# Minibinder designs against a glutathione transferase

The target is a glutathione transferase from Cacopsylla melanoneura.

Target sequence: MSTYKLSYFKGKALAEPIRFMLSYMEKDFEDHRFEREDWPKLKPSMPFGKVPVLEVDGYKQFHQSGAICRYLAKQCGLAGSDPEEDLKIDMAYDELNDFRAAIASYHYDANEESKNSKWEPLNTTTIPYYMERFENLGKSNKGYLANAKLSWVDIYFVALLDYLNFMAKQDLVGDDKPALRKLVLARYPNY

Starting binder: SENDRKDGKALTGILLYYIKREGITPEKIRRSLRILKEKFSKEEYKEARRRIRKLAKENGYADDL

Structure prediction before any mutation:
Amino acid sequence: MSTYKLSYFKGKALAEPIRFMLSYMEKDFEDHRFEREDWPKLKPSMPFGKVPVLEVDGYKQFHQSGAICRYLAKQCGLAGSDPEEDLKIDMAYDELNDFRAAIASYHYDANEESKNSKWEPLNTTTIPYYMERFENLGKSNKGYLANAKLSWVDIYFVALLDYLNFMAKQDLVGDDKPALRKLVLARYPNY
Amino acid sequence: SENDRKDGKALTGILLYYIKREGITPEKIRRSLRILKEKFSKEEYKEARRRIRKLAKENGYADDL
């Protein structure tokens, strides 16, 4: 019986996919949400000075949100059943992570002039480009992002969506994306 | 189907996560049961309901359902 402690800031962001995976697995975990003023004291204890970090059995420190979700997925039947299925899941995840990074490059740009110059290409080119292709993946895979069945990248997408919408200043999954809407509505409760 | 079963497990787990995160109340439990009933087959709903009702009982709210 493994124990889990997840360390992150108070937000959803890159930690939420791990929280959703552990919840799918029906695992209790310590949801350690620290304040930003505590981060300088905690950062040296993290393997690469970054969070999220998942501590397993009190000592194993795992990092990188996607790698952690893949690790958990292999324990609960949400990974691929062979190397090609795993590859298709990883392809979808890597594209999603590239997309997140492009949006984050705009959102976290501290130089106001640079940030303003990034908005138009992001909003008119990058966002439509990626969202159309994610929708096509959904259409090609019966409403899942890979292999026509539920995998960890579907949970990752759903868990990440609020963060992406916040950074991109819009609801990325609209009525014009029926496959992605089906994926989101199947798994995201409307509280 | 197997996809439907896994989808149901995912939604139930996420609902339980939010109930625990935001504080356990009878209203949240009842709302979660309504959501699950609307979205799942009768078989999937039975298992999801069992998990939610177990949480309610553990927190003294079994009579509020």

Every structure and effect described here is predicted computationally, not measured.

## Asp7Tyr/Lys9Tyr

Asp7Tyr/Lys9Tyr, in the binder's first helix, is predicted to be severely damaging. Asp7 hydrogen-bonds to target Tyr144 and pairs with Arg187, while Lys9 lies against target Tyr24 and pairs with Glu26. Tyr7 reaches the target's Ala186 backbone and still touches Arg187, but cannot replace the charge, and Tyr9 only grazes Tyr24. Neutral rings seem ill suited here, though either substitution could be responsible.

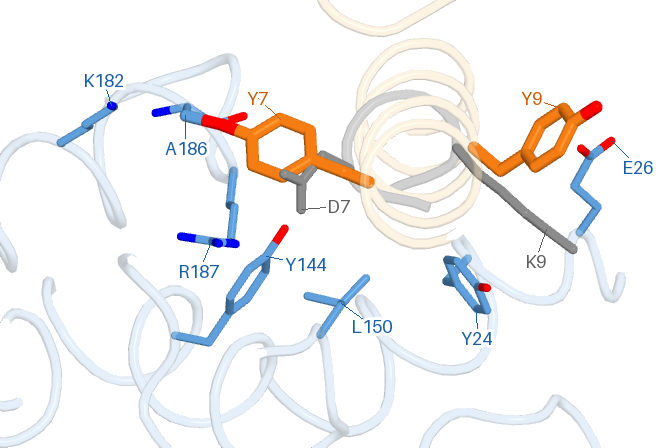
Asp7Tyr/Lys9Tyr near target Tyr24, Glu26, Tyr144 and Arg187, with old side chains gray, new ones orange and target residues blue. Throughout, dashed lines are the polar contacts of just the one model drawn; the discussion ignores those that don't recur across predictions.

## Lys9Leu/Ile14Glu

Lys9Leu/Ile14Glu is predicted to weaken binding greatly. Leu9 keeps the contact with target Tyr24 but loses Glu26. Glu14, also in the first helix, sits against target Phe20 and Arg187 as isoleucine did, without forming a salt bridge. An unpaired carboxylate beside an aromatic ring is plausibly costly.

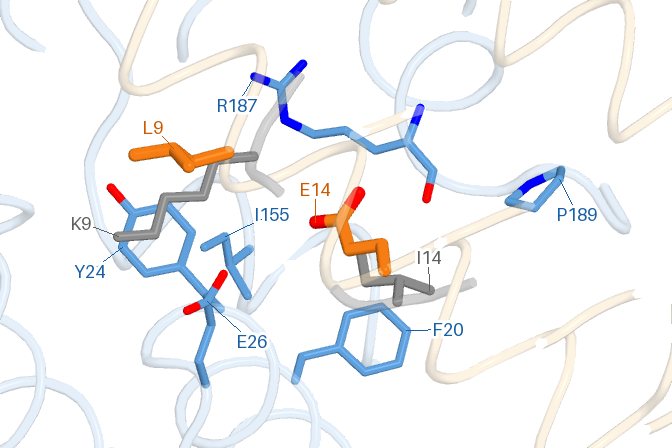
Lys9Leu/Ile14Glu with target Phe20, Tyr24, Glu26 and Arg187.

## Lys9Leu/Tyr17Met

With Lys9Leu/Tyr17Met, binding is predicted to be heavily impaired. In the starting binder, Tyr17 hydrogen-bonds to target Glu16 and Arg33 and rests against Arg19, Phe20 and Phe29. Methionine has neither the ring nor the hydroxyl for that role. The new complex cannot be placed reliably, however, so its contacts are unknown, and Leu9 may share the blame.

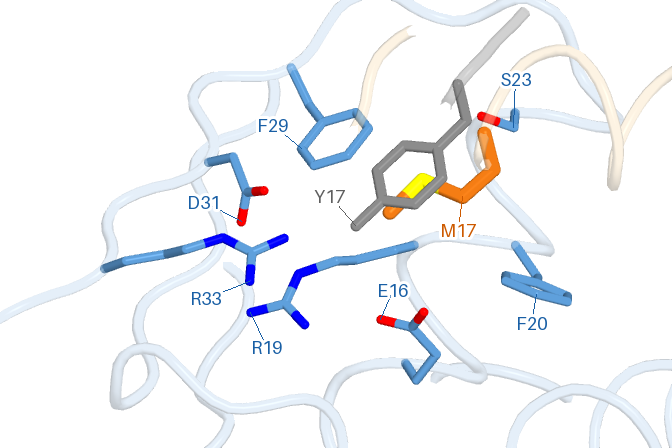
Tyr17Met amid target Glu16, Arg19, Phe20, Phe29 and Arg33.

## Leu15Tyr/Arg51Val

Leu15Tyr/Arg51Val is predicted to be very damaging. Leu15, in the first helix, touches target Pro189 and Tyr191, whereas tyrosine keeps only Pro189. In the third helix, Val51 gives up the salt bridge to target Glu26. The binder also shifts, separating its Lys9 from Glu26, perhaps because the larger ring at 15 fits poorly.

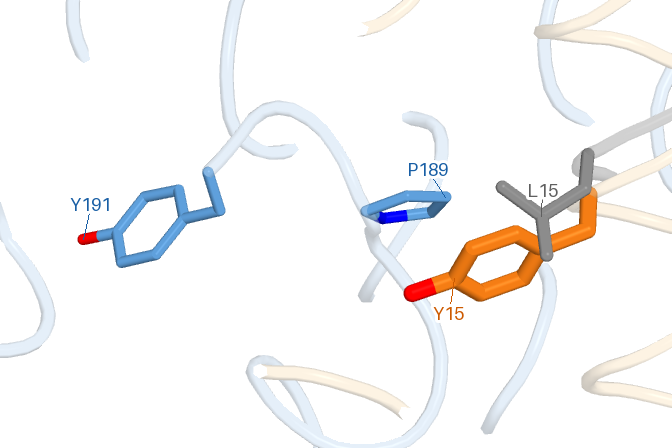
Leu15Tyr beside target Pro189 and Tyr191.

## Ile24Val/Glu38Lys

Ile24Val/Glu38Lys is predicted to improve binding. Binder position 24 lies in a loop and 38 in the second helix, and neither holds a stable contact with the target before or after. Binder Arg31 loses its packing against target Tyr191, which hardly explains a gain. The effect may be indirect, through the binder's shape or charge. This becomes the best design so far, and both substitutions carry forward.

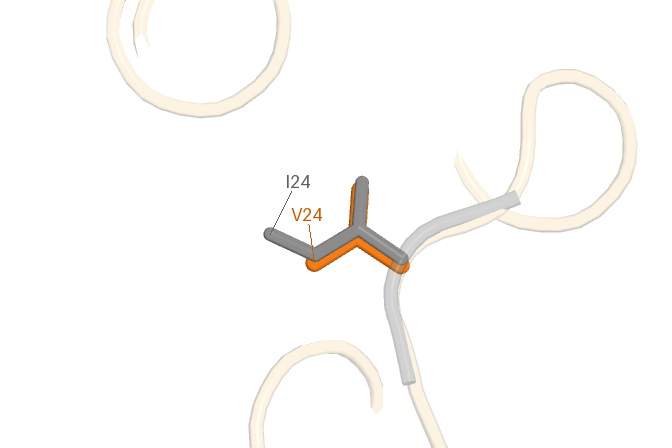
Ile24Val, with no target residue near enough to draw.

## Tyr18Ile/Arg31Tyr

Tyr18Ile/Arg31Tyr is predicted to be tolerated, without improving on the best design so far. In the first helix, Tyr18 contacts target Phe20 and hydrogen-bonds to Tyr188; isoleucine retains only nonpolar contact with Tyr188. Binder position 31, in the second helix, skims the target with either side chain. The hydrogen bond appears dispensable, and the pair is not kept.

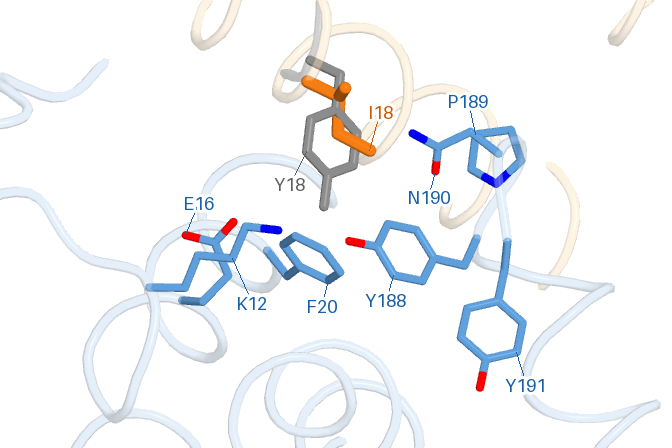
Tyr18Ile near target Phe20, Tyr188 and Asn190.

## Asp7Ile/Ala10Pro

Asp7Ile/Ala10Pro is predicted to impair binding sharply. Isoleucine cannot reproduce the polar bonds from Asp7 to target Tyr144 and Arg187. Proline, replacing the alanine that nestles against target Tyr24, removes a backbone hydrogen-bond donor and may distort the first helix. Both explanations are tentative, since no trustworthy binding arrangement emerges.

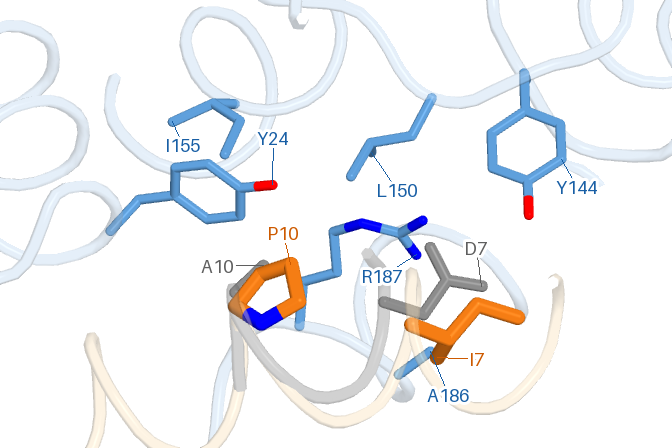
Asp7Ile/Ala10Pro with target Tyr24, Tyr144 and Arg187.

## Leu55Ala/Ala62Ser

Leu55Ala/Ala62Ser is predicted to strengthen binding greatly. Neither position, 55 in the third helix or 62 in the following loop, engages the target steadily with either side chain. The changes show up elsewhere: binder Lys9 gains a hydrogen bond to the target's Tyr24 backbone, and binder Tyr18 bonds to Lys12 and meets Asn190, while some other packing is lost. Altered packing within the binder may let its first helix settle better, though neither substitution can be credited alone. Both are kept in the new best design so far.

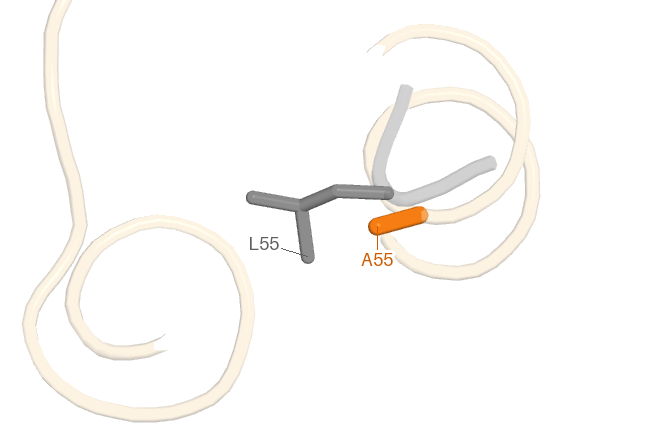
Leu55Ala, with the old binder overlaid on the new pose and no target residue close enough to show.

## Lys6Asn/Glu22Val

Lys6Asn/Glu22Val, at opposite ends of the first helix, is predicted to leave binding about the same. Asn6 stays against target Leu150 but loses the lysine's hydrogen bond to the Gly77 backbone. Val22 drops the salt bridge that Glu22 now makes with target Arg33, and binder Lys9 loses its bonds to Tyr24 and Glu26. These polar links may add little over contact with water. The pair is set aside.

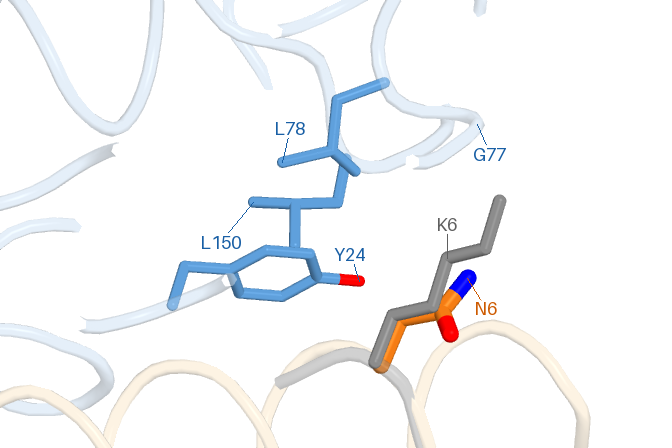
Lys6Asn beside target Gly77 and Leu150.

## Lys9Arg/Gly13Ala

Lys9Arg/Gly13Ala is predicted to be neutral and is not carried forward. Arg9 preserves the packing and backbone hydrogen bond with target Tyr24, though not the Glu26 salt bridge. A turn along the helix, Ala13 fills space against target Ser23, which glycine scarcely reached. A long, basic side chain seems to suit position 9 even without the ion pair.

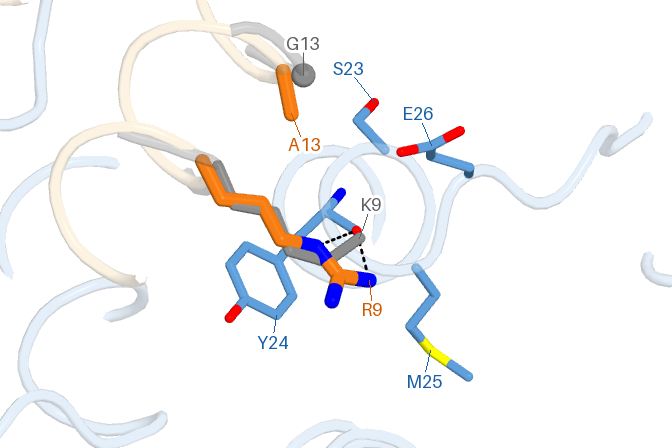
Lys9Arg/Gly13Ala with target Ser23, Tyr24 and Glu26.

## Glu22Leu/Ile35Glu

For Glu22Leu/Ile35Glu, predicted binding is essentially unchanged. Leu22 trades the salt bridge with target Arg33 for glancing contacts, again suggesting that this bridge is optional. Position 35, in the second helix, only brushes target Leu185 either way, so the new charge probably remains in solvent. Neither substitution is retained.

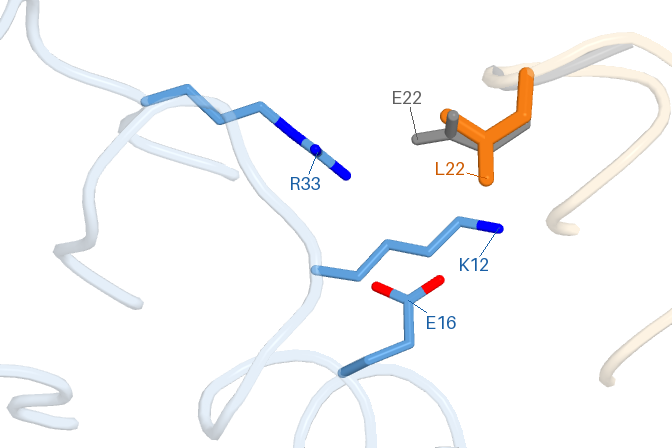
Glu22Leu near target Lys12, Glu16 and Arg33.

## Asn3Gln/Lys9Tyr

Asn3Gln/Lys9Tyr is predicted to weaken binding. Near the start of the first helix, Asn3 fits against target Tyr144 and Lys149 and bonds to the Ala148 backbone. The longer glutamine bonds to the Leu150 backbone instead and leaves Tyr144. Tyr9 again makes little contact with target Tyr24 and none with Glu26. Its recurrence makes it a suspect, but Gln3 may contribute.

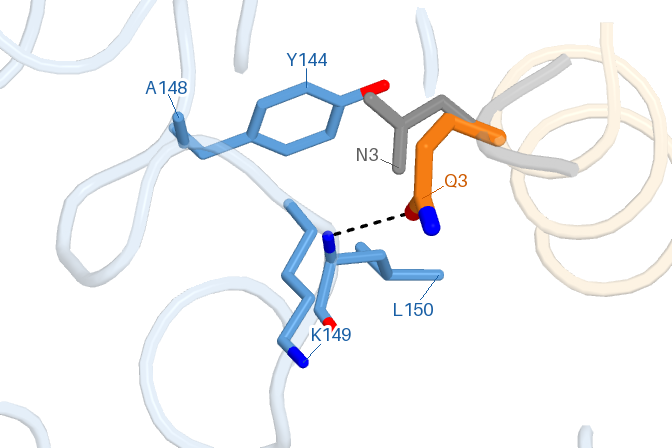
Asn3Gln among target Tyr144, Ala148, Lys149 and Leu150.

## Lys6Arg/Ile35Met

Lys6Arg/Ile35Met is predicted to be tolerated. Arginine, similarly long and basic, reproduces the lysine's contacts with target Gly77 and Leu150. Met35 reaches further than isoleucine and settles against target Leu185 and Ala186, yet the added contact brings no clear gain. The best design so far stands.

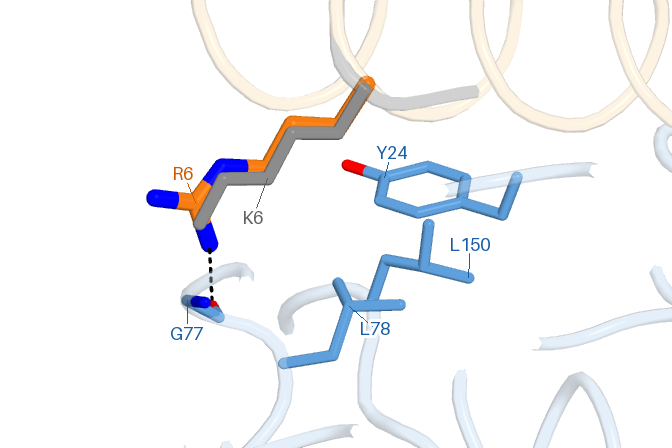
Lys6Arg next to target Gly77 and Leu150.

## Tyr18Arg/Arg51Ser

Tyr18Arg/Arg51Ser is predicted to make little difference to binding and is not kept. Arg18 covers the same target residues as tyrosine, Phe20, Tyr188 and Asn190, and forms a salt bridge with Glu16, perhaps offset by the nearby positive charge of Lys12. Ser51 loses the bridge to target Glu26. Unless Arg18 compensates, that loss is cheap, which points toward Tyr15 as the problem in Leu15Tyr/Arg51Val.

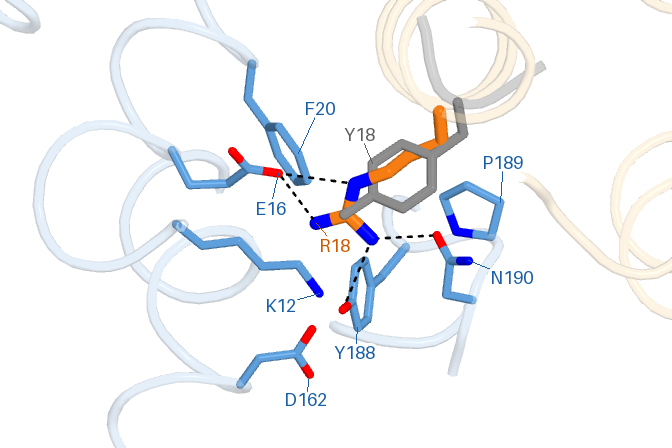
Tyr18Arg among target Lys12, Glu16, Phe20, Tyr188 and Asn190.

## Lys6Ala/Glu22Pro

Lys6Ala/Glu22Pro is also predicted to be tolerated, with no gain to carry forward. Even alanine reaches target Leu150, although the bond to Gly77 disappears. Pro22 loses the link to target Arg33. It sits at the end of the helix, where proline is probably less disruptive than at position 10.

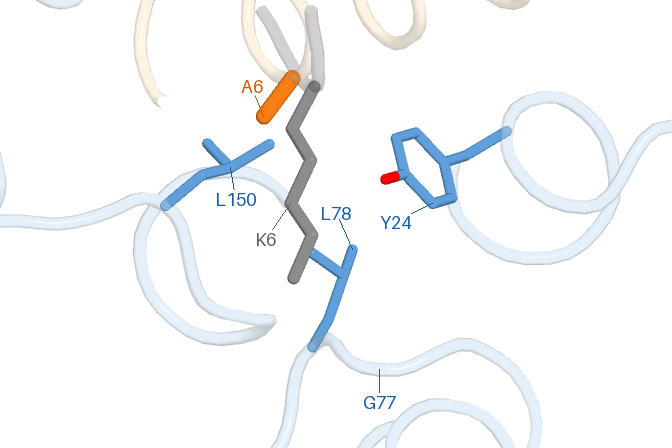
Lys6Ala beside target Gly77 and Leu150.

## Val24Ile/Phe40Met

Val24Ile/Phe40Met is predicted to have no appreciable effect and is not adopted. Binder Val24 by now touches target Asn190, and the larger isoleucine adds Pro189. Loop position 40 has no lasting target contact in either form. Restoring isoleucine at no apparent cost hints that Glu38Lys drove the earlier gain, though the surrounding sequence has changed.

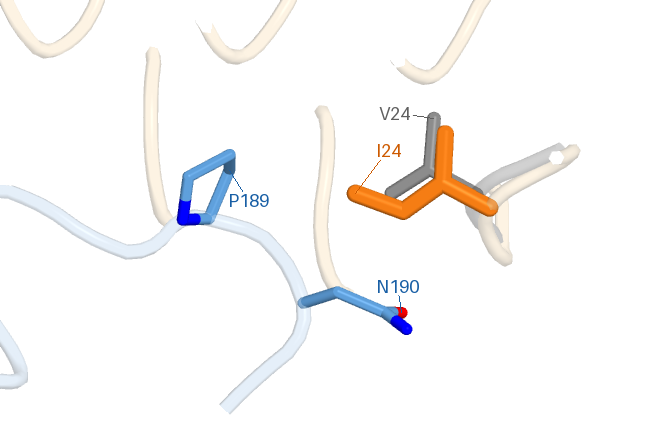
Val24Ile near target Pro189 and Asn190.

## The best design overall

The best design carries Ile24Val/Glu38Lys/Leu55Ala/Ala62Ser. It has a confidently modelled interface and is predicted to bind far better than the starting binder.

Final binder: SENDRKDGKALTGILLYYIKREGVTPEKIRRSLRILKKKFSKEEYKEARRRIRKAAKENGYSDDL

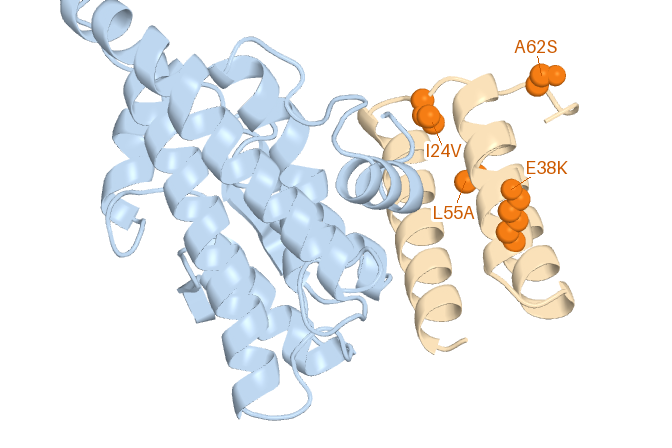
The final complex, with the target pale blue, the binder pale orange and side chains that differ from the start as orange spheres.

## What this target wants

The predictions favor preserving the binding face of the first helix, although paired substitutions leave individual contributions uncertain. At its near end, they favor a short amide at binder position 3 by target Ala148, aspartate at 7 for Tyr144 and Arg187, and lysine or arginine at 9 with alanine at 10 against Tyr24. Further along, they favor aliphatic side chains at 14 and 15 for target Phe20 and Pro189, where binder Leu11 also packs, and tyrosine at 17 by Arg19 and Arg33.

Binder positions 6, 18, 22 and 35 accept varied chemistry, and extra contacts there bring no predicted benefit. The predictions argue against tyrosine or isoleucine at 7, tyrosine or leucine at 9, proline at 10, a negative charge at 14, a bulky ring at 15 and methionine at 17. The predicted gains come from positions that had no steady target contact when changed, so the favored approach is to keep the binding face and adjust the scaffold behind it.